The target is the putative sporulation protein YqfC, from Eubacteriales.

Target sequence: MNVPGDVLYGDVLVRLSGNREAIIENYKGILLYTPEEIAVACKKFTLRFCGEHMHIQYFSGSDMKVIGTIETITYVSNGDLCF

Starting minibinder: HKLTLKELKEIIKEILKENGIEDVGLSVDEEENTIDIYISKSFEEVLNTIIPYIVEVIKKTGSNDIRIQFYEVDEEEIKKYQ

Folding the sequences together gives this model.
Amino acid sequence: MNVPGDVLYGDVLVRLSGNREAIIENYKGILLYTPEEIAVACKKFTLRFCGEHMHIQYFSGSDMKVIGTIETITYVSNGDLCF
Amino acid sequence: HKLTLKELKEIIKEILKENGIEDVGLSVDEEENTIDIYISKSFEEVLNTIIPYIVEVIKKTGSNDIRIQFYEVDEEEIKKYQ
């Protein structure tokens, strides 16, 4: 997310390689983790990854790499996780 | 207080034990500041179980620079890492 990007300090960054890999930086936690849905807590919102056969290949306290088939990525307001 | 690689490895072992997870290999890579976790059985189920706990430990201790790397391996290969 880079337009407008004047106050993005500390925001989550997502780098995609096709629909097979995502590197997520500056995440705060993991709220839900299944092969079909990974919900990543961020400072201002939750990132919801939906797809097939997804798993985390690696992570640290600051970044993680999700691999699999990624179908959608949704920005969800914190506290508004719907089924 | 920040954790060393050895300390975090021991905590991961306790997480595995408390969740009844067997046949997981652990190794430490000091050069890459990484703990490698090798899983041979129920790869996705093991990840679902342990990742939230490990993330919580890393965040609470400020050990944010340690990397956790996962590998799916067969049962024969996992013995190298136990």

All structures and binding effects described here are predicted by computer, and none has been measured in the lab.

## Round 1: I66V and R67S

With I66V and R67S in the binder, predicted affinity falls. Loop position 66 only grazes the target with either side chain. On the binder's third strand, R67 lies against target Y58, a contact the short serine does not keep. Binder K59 also loses hold of target Y27 and K28. The lost reach at 67 is a plausible cause, though the mutations are not tested separately.

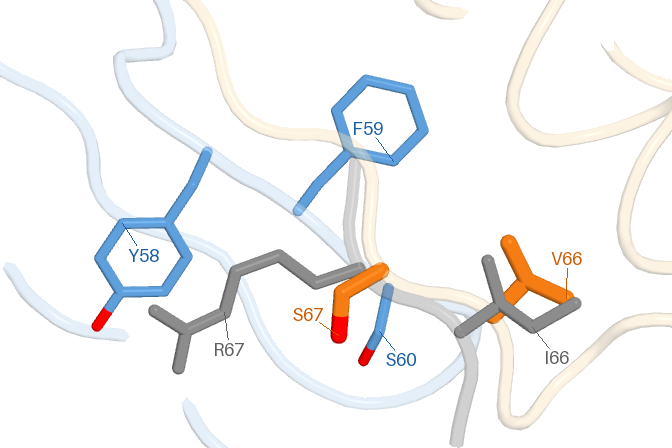
I66V and R67S near target Y58, F59 and S60, with old side chains in gray, new ones in orange and target residues in blue. Dashes in these pictures mark polar contacts in a single prediction; the text goes by what most predictions agree on, which may be fewer bonds.

## Round 2: N48F and R67M

Pairing N48F with R67M is predicted to weaken binding. N48, on the binder's second helix, rests against target Y33, while phenylalanine finds no lasting partner. Methionine keeps the contact with target Y58 and adds S60, but binder Q69 loses its hydrogen bond to the backbone of target Q57. Either mutation could be responsible.

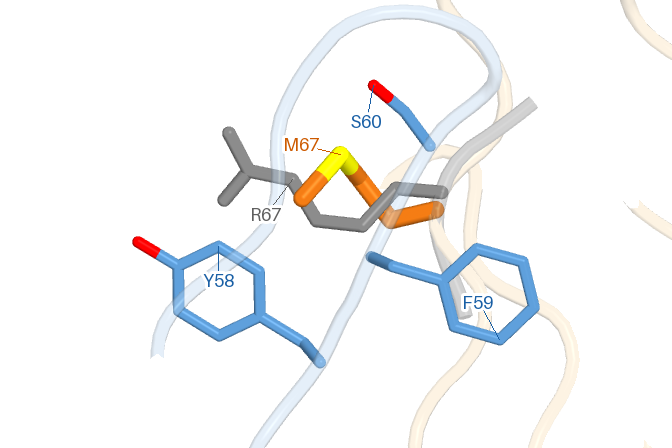
R67M beside target Y58, F59 and S60.

## Round 3: I68E and Q69D

The strand mutations I68E and Q69D come out behind in the prediction. Glutamate keeps I68's backbone hydrogen bond and side-chain contact with target F59, but puts a charge against a nonpolar ring. Aspartate, shorter than Q69, gives up the hydrogen bond to target Q57 and only brushes Y58.

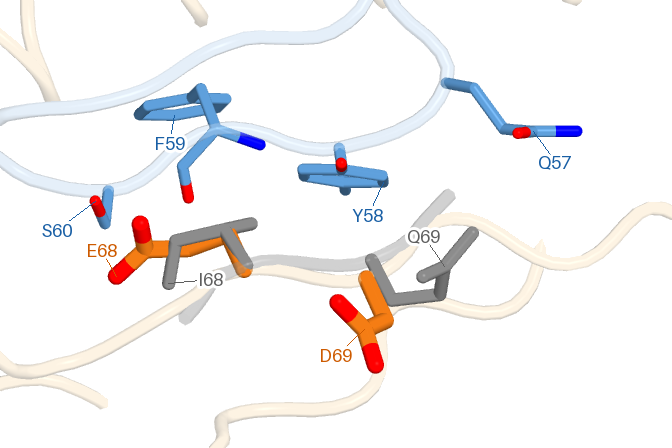
I68E and Q69D opposite target Q57, Y58, F59 and S60.

## Round 4: K59Y and Q69F

Predicted affinity decreases with K59Y and Q69F. Binder K59 had hydrogen-bonded to the backbone of target Y27 and G61, and Q69 to that of Q57. Aromatic rings may fit these polar spots poorly, but the variant cannot be placed on the target reliably, so its contacts offer no explanation.

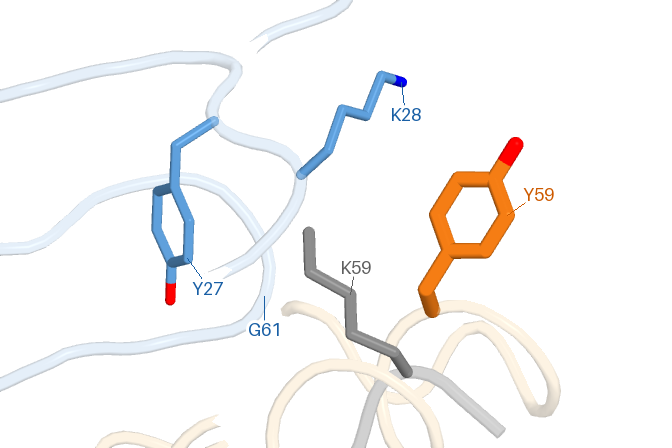
K59Y with target Y27, K28 and G61.

## Round 5: V55I and K59E

V55I with K59E leaves predicted affinity about the same. Isoleucine meets target I30 and F59 just as valine does, while glutamate drops the lysine's hydrogen bonds and makes no lasting contact. Those bonds may matter less than they appear to, or the isoleucine may compensate. The starting design remains the running best.

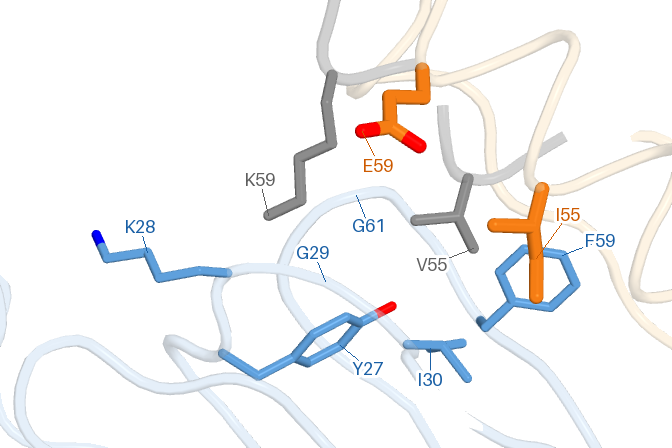
V55I and K59E near target Y27, K28, G29, I30, F59 and G61.

## Round 6: I68E

On its own, I68E lowers predicted affinity. The isoleucine sat against target F59, and with glutamate there the complex has no dependable arrangement. Burying a charge beside that ring is probably costly, which could also have contributed in round 3.

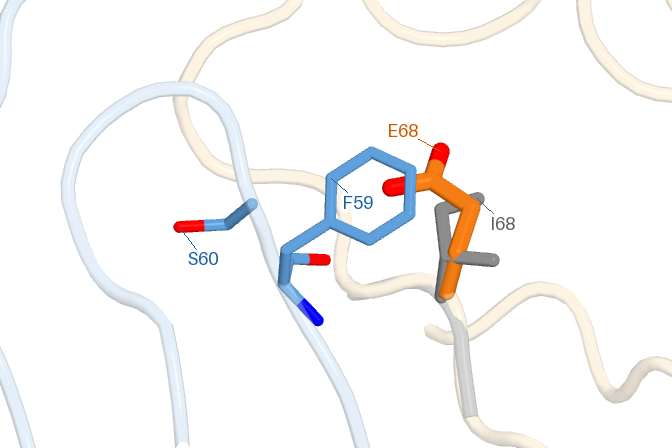
I68E next to target F59 and S60.

## Round 7: E44I

With E44I, predicted affinity rises. The glutamate on the binder's second helix lay against target P35, whereas isoleucine settles against target H55. Contacts shift along the helix: binder P52 now reaches target I30 and Y33, while binder F43 leaves H55 and L47 pulls away from Y33 and H55. A nonpolar side chain may seat this end of the helix better. E44I joins the running best.

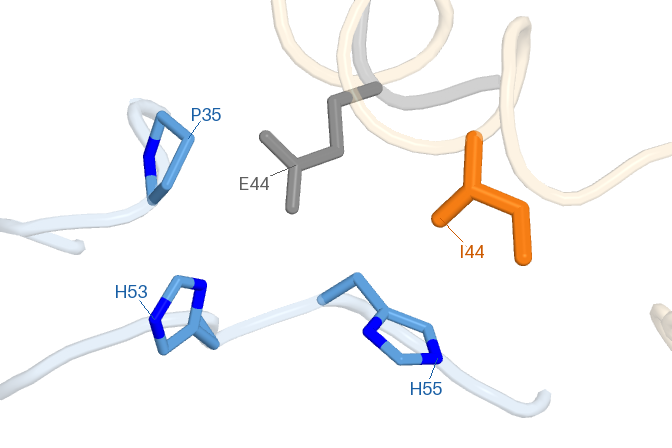
E44I near target P35, H53 and H55.

## Round 8: I68V

I68V makes no appreciable difference to predicted affinity. Valine preserves both the backbone hydrogen bond and the side-chain contact with target F59, suggesting that a slightly smaller nonpolar residue is enough. The running best keeps I68.

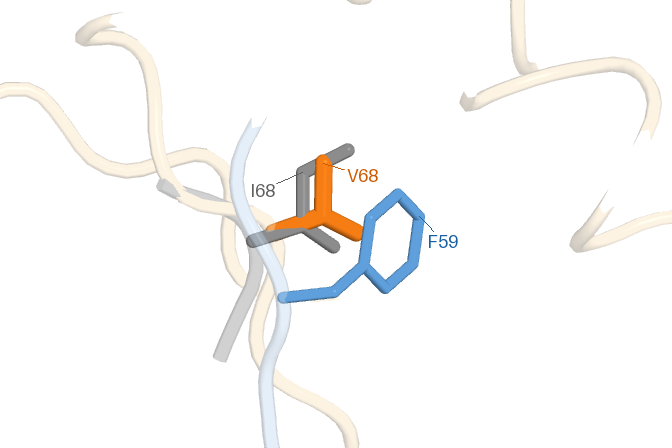
I68V against target F59.

## Round 9: E45L and I51V

E45L and I51V together come out ahead in the prediction. Leucine takes over glutamate's contact with target P35, offering a greasier partner for the proline ring. Valine keeps I51's contacts with target Y33 and F59 but no longer reaches I56. Binder K59 also regains its hydrogen bond to target Y27. The gain cannot be assigned to either mutation, and both are carried forward.

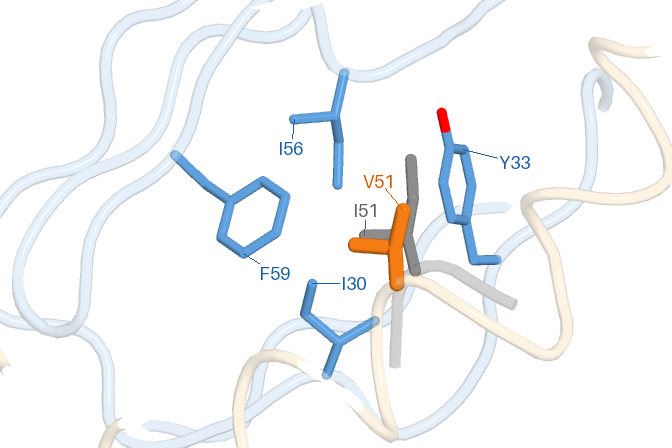
I51V among target I30, Y33, I56 and F59.

## Round 10: L47V

Predicted affinity falls with L47V. Binder L47 now only skims target Y33, and valine actually makes firmer contact, so the contacts do not explain the result. Valine's weaker preference for helices is one possibility.

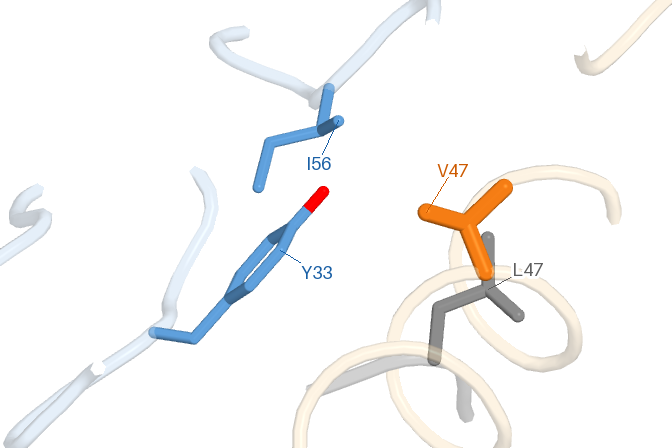
L47V near target Y33 and I56.

## Round 11: I54V

I54V is predicted to weaken binding. Both side chains touch target F59, but the surroundings rearrange. Binder I58 gains contact with target F59, S60 and G61, while binder P52 loses target I30 and Y33, and binder F70 loses some contact with target Q57. Isoleucine's extra carbon may help hold the helix in position.

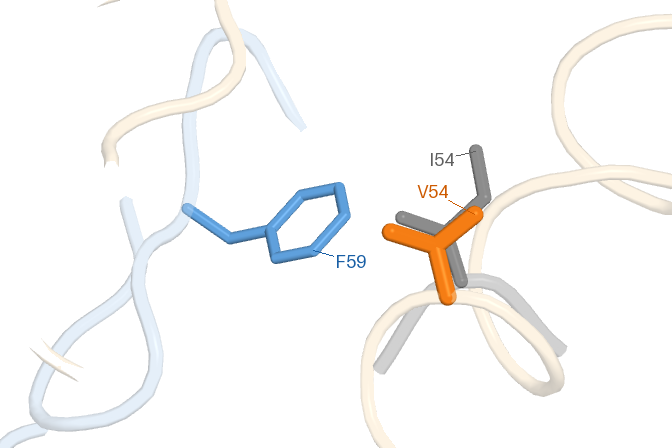
I54V beside target F59.

## Round 12: L45I and V55A

With L45I and V55A, predicted affinity holds roughly steady. Isoleucine covers target P35 as leucine does. Alanine keeps V55's contact with target F59 but loses Y27 and I30, and binder K59's hydrogen bond to Y27 disappears. These losses seem tolerable in this pairing, but neither mutation is kept.

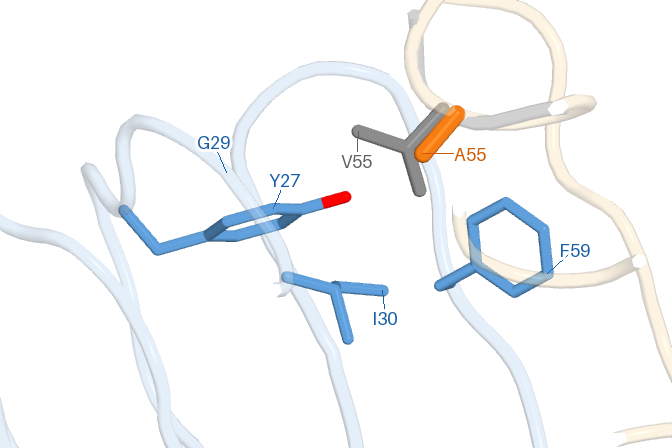
V55A with target Y27, G29, I30 and F59.

## Round 13: E56S

E56S leaves predicted affinity essentially unchanged. The helix glutamate only grazes target G29, and serine has no consistent partner, as suits a peripheral position. New contacts elsewhere, including a salt bridge between binder R67 and target D63, bring no net benefit. E56 stays.

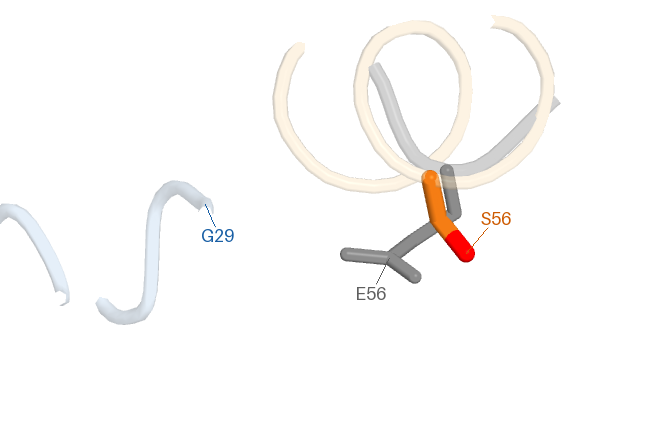
E56S near target G29.

## Round 14: V55I and I68W

Predicted affinity decreases with V55I and I68W. I55 retains valine's contacts with target I30 and F59 but not Y27, and W68 still pairs with and touches F59. Binder N48 gains a hydrogen bond to target Y33, yet P52 loses its target contacts and K59 its bond to Y27. Since V55I was tolerated in round 5, the bulky tryptophan is the likelier cause, though neither is tested alone.

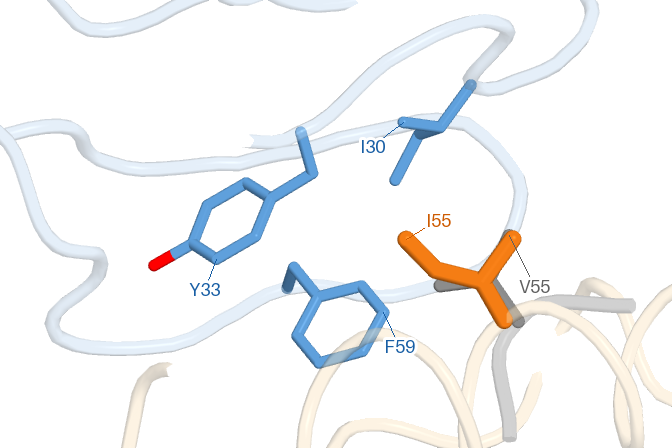
V55I near target I30, Y33 and F59, with the old binder laid onto the new pose.

## Round 15: N48A and P52I

Combining N48A and P52I increases predicted affinity. Alanine keeps asparagine's contact with target Y33 using just a methyl group. Isoleucine meets target I30, where proline touched both I30 and Y33, and binder K59 gains contact with target Y27. Both new residues suit a helix better than the old ones and offer nonpolar surface, which may explain the gain. The pair enters the running best.

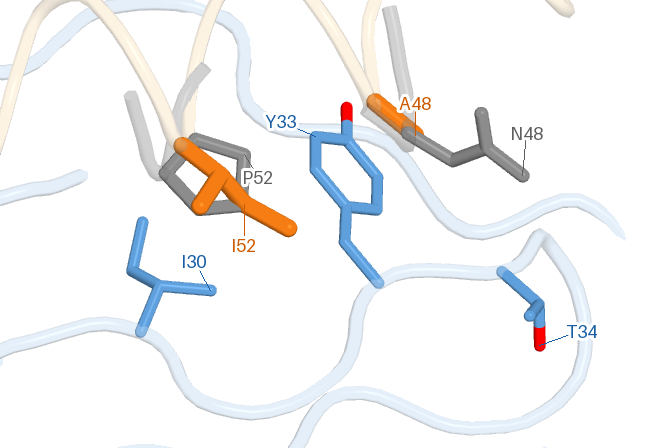
P52I and N48A facing target I30, Y33 and T34.

## Round 16: N64E and F70I

N64E with F70I comes out about level in the prediction. Loop residue 64 keeps its backbone hydrogen bond to target G61, and strand residue 70 keeps its own to Q57, as expected of bonds that need no particular side chain. I70 loses phenylalanine's contact with target F59, and binder K59 lets go of target Y27, with no evident net cost. Neither mutation is kept.

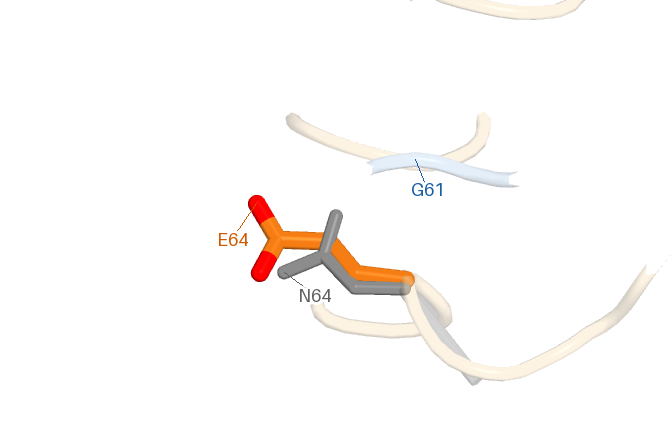
N64E beside target G61.

## The final design

The best design overall comes from round 15 and carries E44I, E45L, N48A, I51V and P52I. It is predicted to bind far more strongly than the starting design, with a confidently modelled interface.

Final sequence: HKLTLKELKEIIKEILKENGIEDVGLSVDEEENTIDIYISKSFILVLATIVIYIVEVIKKTGSNDIRIQFYEVDEEEIKKYQ

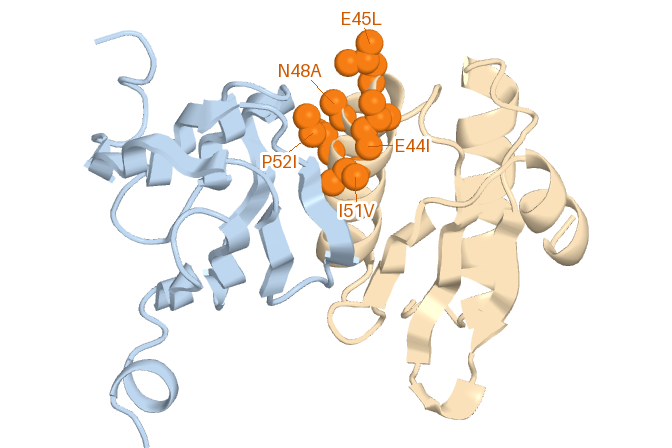
The final complex, with the target in pale blue, the binder in pale orange and side chains that differ from the start as orange spheres.

## What YqfC wants from a binder

The predictions favor a nonpolar helix face, where all the retained mutations lie. Binder I44 meets target H55, L45 meets P35, a small A48 meets Y33, and I52 meets I30. Target F59 is the hub, surrounded by binder V51, I54, V55, I68 and F70. Medium aliphatic side chains suit positions 51, 54, 55 and 68, with isoleucine preferred over valine at 54 and either acceptable at 68.

Alongside the helix, the modelled interface uses backbone hydrogen bonds from binder 64, 68 and 70 to target G61, F59 and Q57, with the long side chains of binder R67 and Q69 against target Y58. Binder K59's hydrogen bonds appear more dispensable.

The predictions disfavor glutamate at binder 68 and valine at 47 or 54. Large aromatics at 48, 59, 68 or 69, and replacements for R67, also accompany lower predicted affinity, though only in paired mutations.